Scientist: Which surface of SepF, the cell division protein from an unclassified Candidatus Bathyarchaeota, does this minibinder cover?

The target sequence is MSSLGKVIEKIINRIKKTEGSDVTEAPPASITFPPNVYLKALSLRNLEDVDMIKREVKSGSILILKVTPLAKKSVEDVKRAVGELCEFIQQIGGDIARLGEERVVITPPSVRIWRGKPVVPKEEMPTAV

The starting binder is SNYEFYMEVMTDIYEGVAEENGGVTEMPIRDFFEGARKFIKRMLKELDKVDTDDKYFKRIIRIAKRVLRNILRFVKEEIERLKNQ

Computed backbone of the complex, before any changes:
């Protein structure tokens, strides 16, 4: 059970889910990373984790946040937590986007995760379309 | 949107790189790109070993390789850009 094999399997499954969409064309690169920025992987397990997540983003880190631990416990709590994060990120000028069903990516003001033209305003949840 | 697909694949790669590095929960962006380059090259080597008569699976593998080569190109470019800063 290697991480290499797990990632290959995930990629294959994602390709199968595209159902004929042509994913072989990469999107244009539009993100610039500061050289000193950290990537941090965090899990949202309890509502109380929101305060720590806010501190990590304010410190300048890019967060890959897995929301499924809290979502498995309480759909209402995960909606509340993500709503609080969206409001906070809007206040500080950062960016937040849903990434699939399991994750949210959060960036500080120095980093943008701009997508093509959004159909839905970025302060609304969910906004990753 | 291909943006979301590629971001999801990049996140899968990040988690794989982190797991191979002892399960670290954080890394500098430069370290991630260096690790991702090696990890993607290994995945491409594993996909090259696939030998199947199934036309559908062959197509899936071909798409996977193309996606990974696109990401590898991006990662190599970012490594070079970060060196010039």
């Amino acid at each position: 059970m290697s991480s290499l094999g797990k990632v290959i399997e995930k990629i294959i499954n994602r390709i199968k889910k595209t159902e004929g969409s042509d994913v072989t064309e990469a999107p244009p690169a539009s993100i610039t990373f500061p050289p000193n920025v950290y990537l941090k992987a965090l899990s949202l397990r309890n509502l109380e984790d929101v305060d720590m997540i806010k501190r990590e983003v304010k410190s300048g880190s890019i967060l890959i946040l897995k929301v499924t631990p809290l979502a498995k416990k309480s759909v209402e709590d995960v909606k509340r937590a993500v709503g609080e994060l969206c409001e906070f990120i809007q206040q500080i000028g950062g960016d937040i986007a849903r990434l699939g069903e399991e994750r949210v990516v959060i960036t500080p003001p120095s980093v943008r995760i701009w997508r093509g033209k959004p159909v839905v305003p970025k302060e609304e949840m969910p906004t990753a379309v | 949107s291909n943006y979301e697909f590629y971001m999801e694949v990049m996140t899968d790669i990040y988690e794989g790189v982190a797991e191979e590095n002892g399960g670290v929960t954080e890394m500098p962006i430069r370290d991630f790109f260096e690790g991702a380059r090696k990890f993607i090259k290994r995945m491409l080597k594993e996909l090259d070993k696939v030998d199947t008569d199934d036309k559908y699976f062959k197509r899936i593998i071909r798409i996977a390789k193309r996606v990974l080569r696109n990401i590898l190109r991006f990662v190599k470019e970012e490594i070079e850009r970060l060196k010039n800063q």

Colleague: It covers the N-terminal helix, the long loop after it, and several strands. All structures and outcomes here are model predictions, untested by experiment.

Scientist: The first round changes the binder's first helix: Y to F at position 3 and E to D at position 4. What happens?

Colleague: The pair is predicted to be harmless, but the start remains the incumbent. Binder F3 trades target P27 for A29 and I113 while keeping R115. Position 4 only grazes target L99 either way.

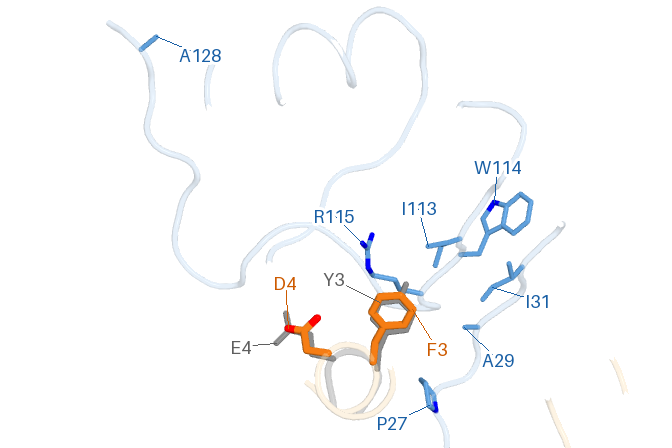
Positions 3 and 4, Y to F and E to D, near target P27, A29 and R115, with old side chains gray, new ones orange and target residues blue. In every panel, a dashed line is a polar contact in that particular model; a bond that most other predictions lack is treated as absent in the text.

Scientist: What about I to K at position 29 and A to W at position 64?

Colleague: That ranks far lower, and no reliable complex emerges. Binder I29, in the second helix, normally nestles against target F33, V37 and L39. A charge probably suits that greasy patch poorly, though the bulky tryptophan in the third helix could also be responsible.

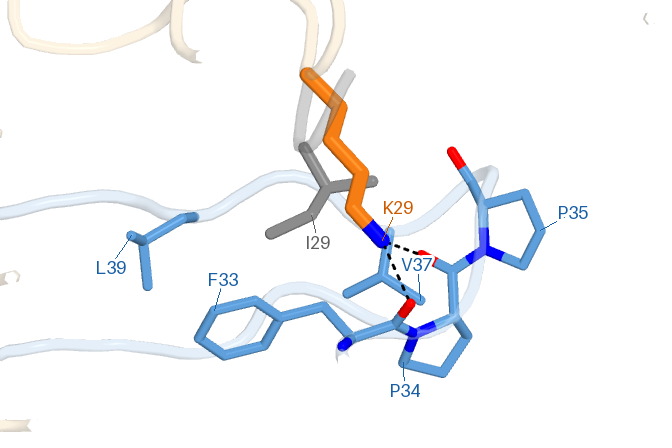
I to K at position 29, with target F33, V37 and L39.

Scientist: And E to Q at position 8 with T to V at position 11?

Colleague: The modelled interface improves, making this the incumbent. Binder Q8 replaces a salt bridge to target R14 with a hydrogen bond and loses the bond to G100's backbone. Binder V11 keeps target I64 and R103 and adds L99. Swapping a hydroxyl for a methyl plausibly suits those nonpolar neighbours, but neither mutation is tested alone.

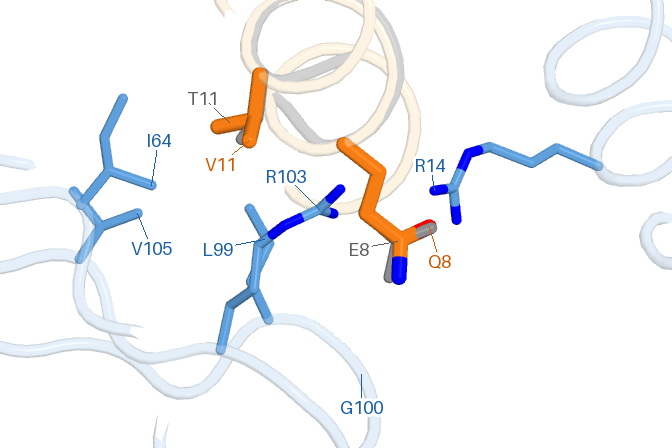
E to Q at position 8 and T to V at position 11, with target R14, I64, L99 and R103.

Scientist: Next comes E to D at position 4 and F to G at position 57.

Colleague: The predicted effect is neutral, so neither is kept. Binder D4 gains a hydrogen bond to target G100's backbone, while G57, in the third helix, loses touch with target I12. The changes may offset each other, or both may matter little.

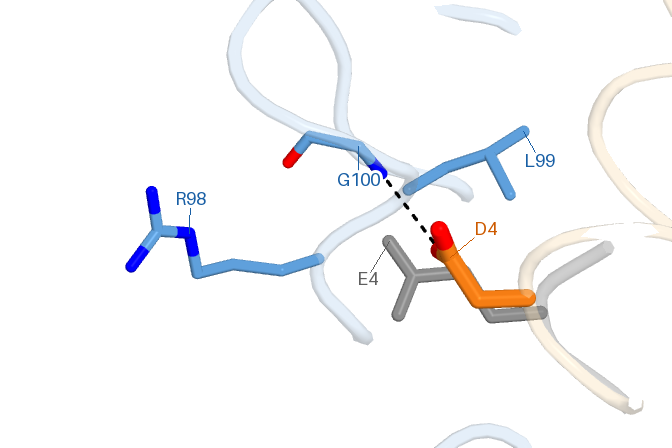
E to D at position 4, beside target R98, L99 and G100.

Scientist: How about E to D at position 46 and E to Q at position 78?

Colleague: This ranks higher and becomes the incumbent. Binder D46, in the second helix, retreats from target I8. In the third helix, binder Q78 settles against target F33 and hydrogen-bonds to I31's backbone. An amide can donate to a backbone carbonyl where a carboxylate cannot, which may help, although either mutation could contribute.

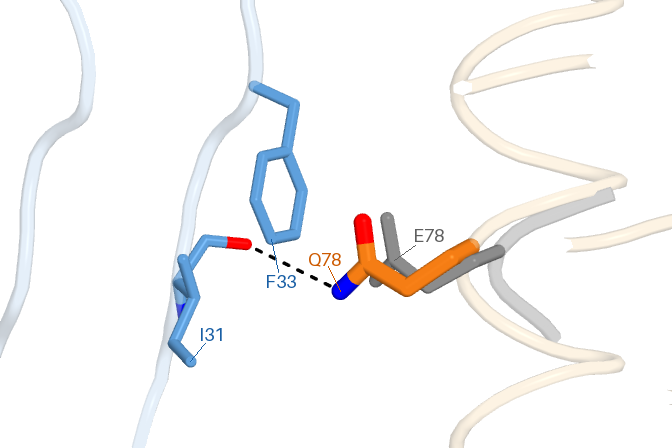
E to Q at position 78, with target I31 and F33.

Scientist: Then D to E at position 12 and Q to N at position 78?

Colleague: The modelled interface deteriorates sharply. Binder E12 switches its salt bridge from target R14 to K10, and binder E15 and E19 lose theirs to target K10 and K6. The shorter binder N78 loses the bond to target I31. Both swaps preserve chemistry, so reach seems to matter at one or both sites.

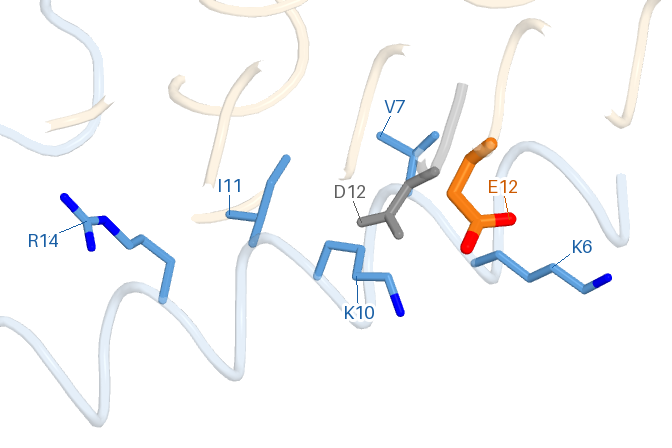
D to E at position 12, with target K6, K10 and R14.

Scientist: What of E to Y at position 4 and F to L at position 57?

Colleague: They are predicted to be harmless, and the incumbent stays. Binder E4 by now bonds to target G100's backbone, and tyrosine exchanges that for contact with L99. Binder L57 lets go of target I12, a contact that appears dispensable.

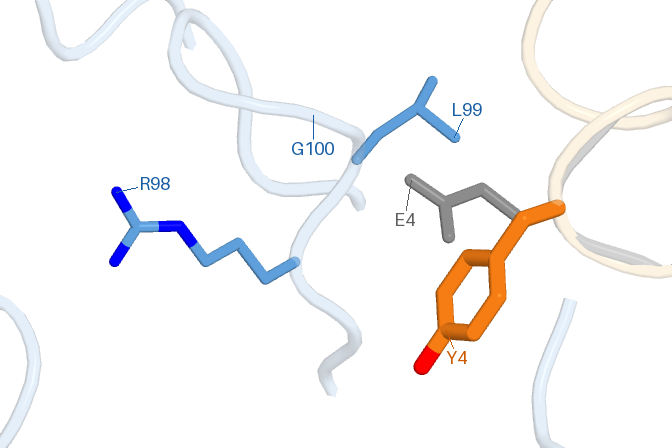
E to Y at position 4, beside target L99 and G100.

Scientist: And E to I at position 19 with L to A at position 82?

Colleague: The predicted effect is negative. Binder I19 still touches target S3 but cannot keep the salt bridge to K6. Near the binder's C terminus, A82 no longer reaches target P35. Either loss could explain the drop.

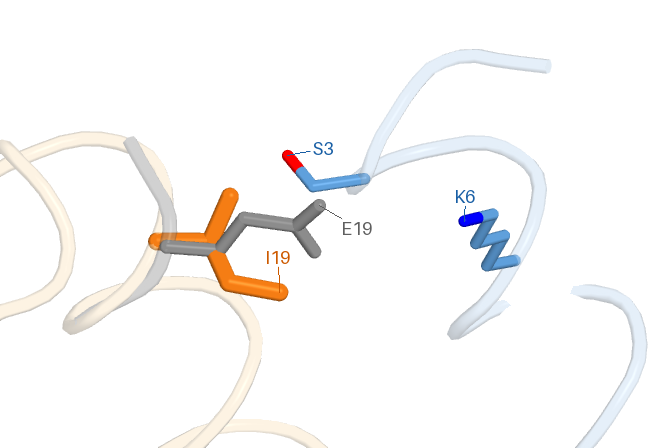
E to I at position 19, with target S3 and K6.

Scientist: What follows from D to L at position 46 and Y to F at position 56?

Colleague: The ranking holds level, so the incumbent stands. Binder L46 rests against target L4 and I8, but binder M43 loses L4, and F56 draws away from target K16. The added nonpolar contact may simply replace what is lost.

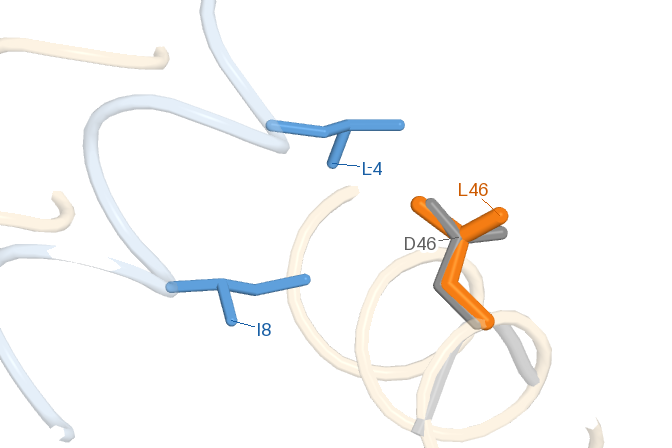
D to L at position 46, with target L4 and I8.

Scientist: Now Y to I at position 14 and R to M at position 42?

Colleague: That is predicted to be harmful. Binder I14 still meets target L39 and I64, and M42 still meets target L4, so their contacts don't explain it. Elsewhere, binder M43 loses target I11 and binder E4 loses its backbone bond, hinting at a shifted fit.

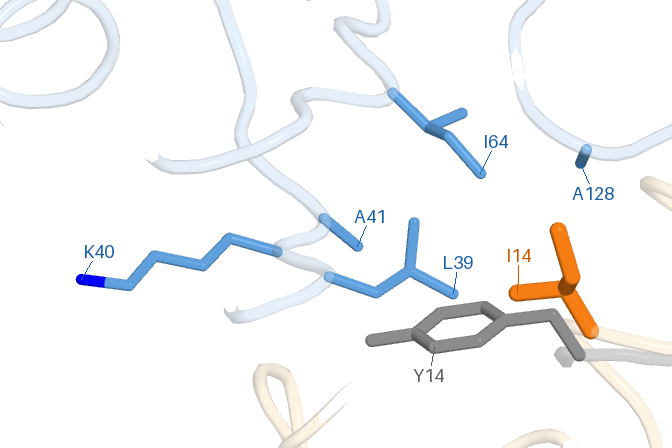
Y to I at position 14, with target L39 and I64.

Scientist: How do Y to W at position 3 and F to L at position 57 fare?

Colleague: They rank about level and are not kept. Binder W3 retains target P27 and exchanges P28 and A29 for P126. Binder L57 again gives up target I12 without apparent cost.

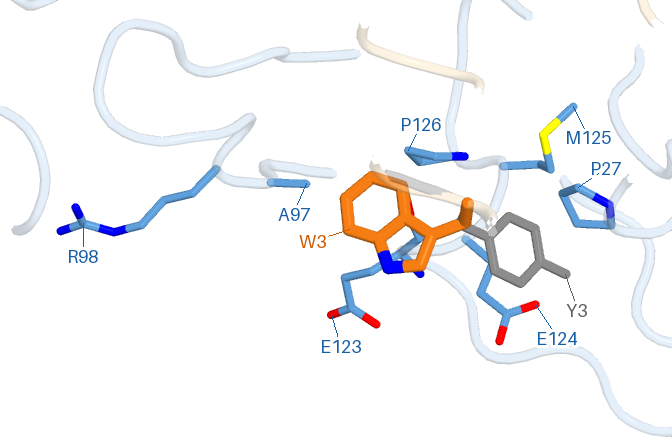
Y to W at position 3, with target P27 and P126.

Scientist: And N to W at position 2 with Y to T at position 6?

Colleague: The design ranks lower. Binder W2 loses asparagine's hydrogen bonds to the backbone of target D22 and E25. Binder T6 bonds to target E25's backbone instead of V23's and loses A26. Together they probably loosen the modelled hold on this loop.

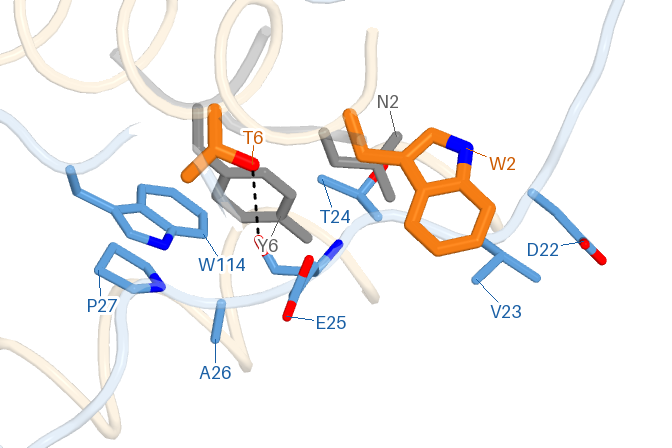
N to W at position 2 and Y to T at position 6, along target D22 to P27.

Scientist: What about Y to W at position 3 with Y to F at position 14?

Colleague: The pair is predicted to be harmless, leaving the incumbent in place. Binder W3 touches target P27, A29 and I113. Binder F14 keeps target L39 and I64, suggesting that the tyrosine hydroxyl is expendable.

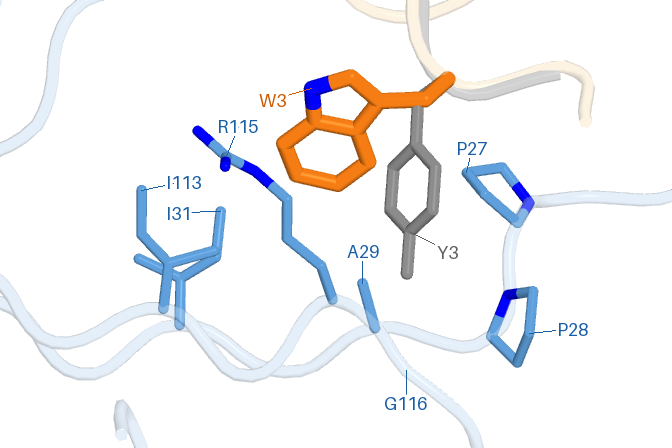
Y to W at position 3, with target P27, A29 and I113.

Scientist: And Y to W at position 3 with D to K at position 53?

Colleague: The predicted effect is neutral, so the incumbent continues. Binder W3 lies against target P27 and A29. Position 53, in a binder loop, makes no lasting target contact with either charge, which may explain the tolerance.

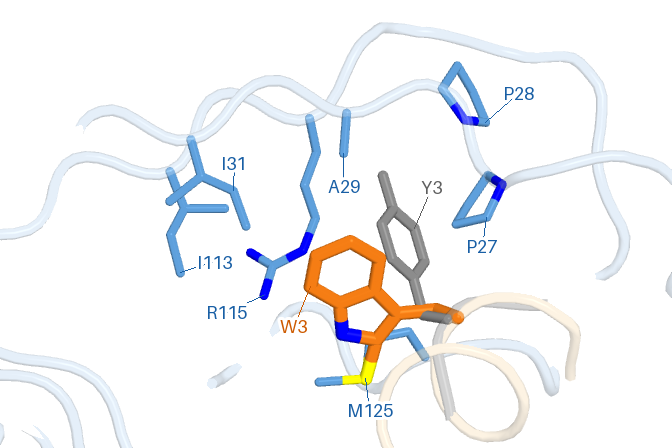
Y to W at position 3, with target P27, P28 and A29.

Scientist: Then Q to Y at position 8 and L to I at position 47?

Colleague: The predicted effect is strongly negative. Binder Y8 keeps target R14 and L99 and bonds to G100's backbone, while I47, in the second helix, gains target I8. However, binder N2, Y3 and E4 lose target D22, P27 and G100, respectively. The larger ring may displace the start of the first helix, but its role isn't isolated.

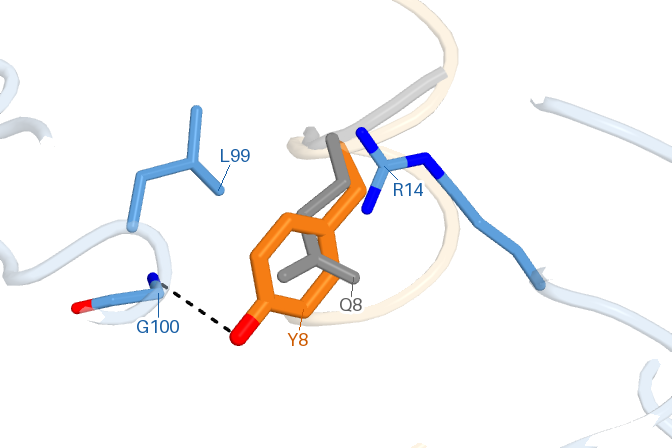
Q to Y at position 8, with target R14, L99 and G100.

Scientist: What about E to D at position 20 and F to I at position 32?

Colleague: The modelled interface deteriorates. Binder D20 keeps the hydrogen bond to target S3. Binder I32 still touches target L39, but binder I29 no longer does, so losing the ring may disturb that nonpolar cluster.

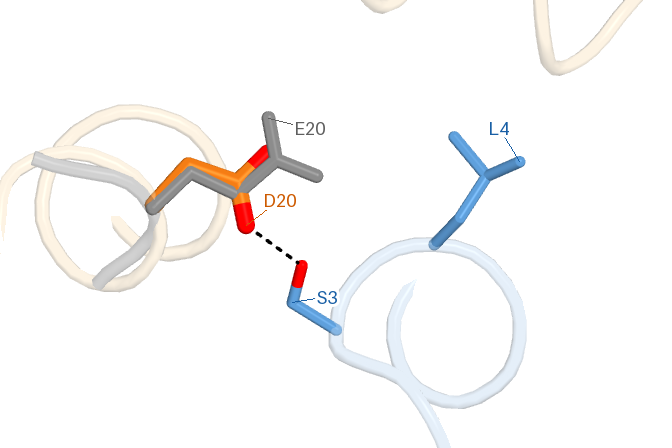
E to D at position 20, with target S3 and L4.

Scientist: Which design comes out best overall?

Colleague: The incumbent from round five, with Q8, V11, D46 and Q78. It ranks far higher than the start, with a confidently predicted interface.

Its sequence is SNYEFYMQVMVDIYEGVAEENGGVTEMPIRDFFEGARKFIKRMLKDLDKVDTDDKYFKRIIRIAKRVLRNILRFVKEQIERLKNQ

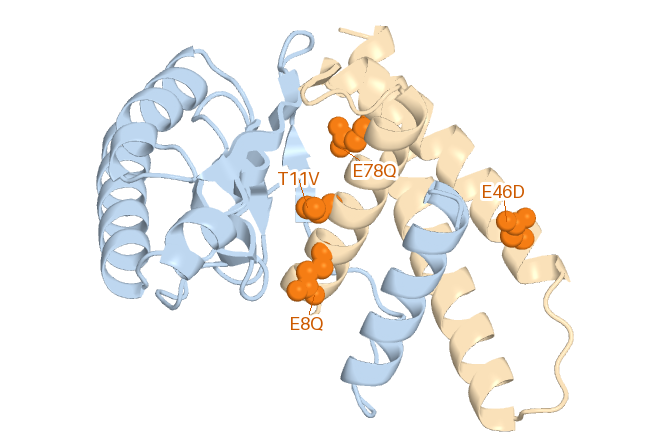
The final complex, target pale blue and binder pale orange, with side chains that differ from the start as orange spheres.

Scientist: So what does this target want from a binder?

Colleague: The predictions favor nonpolar side chains over its helix and strands. Binder F5, F39, M43 and I60 cover the helix, V11 and an aromatic residue at 14 meet target I64, and I29 and F32 gather around target L39. Binder T25, M27 and I29 also pair backbones with target A41, L39 and V37.

Among polar contacts, they favor binder D12, E15 and E19 facing target R14, K10, R103 and K6, along with glutamine at binder positions 8 and 78. Binder N2 and Y6 hold the target loop's backbone. Binder positions 3, 4, 46, 53, 56 and 57 tolerate the substitutions tried.

Because mutations come in pairs, the warnings are tentative. The predictions disfavor charge at binder position 29, bulky rings at 2, 8 or 64, loss of the rings at 6, 14 or 32, removal of the acid at 19, and changed reach at 12 or 78.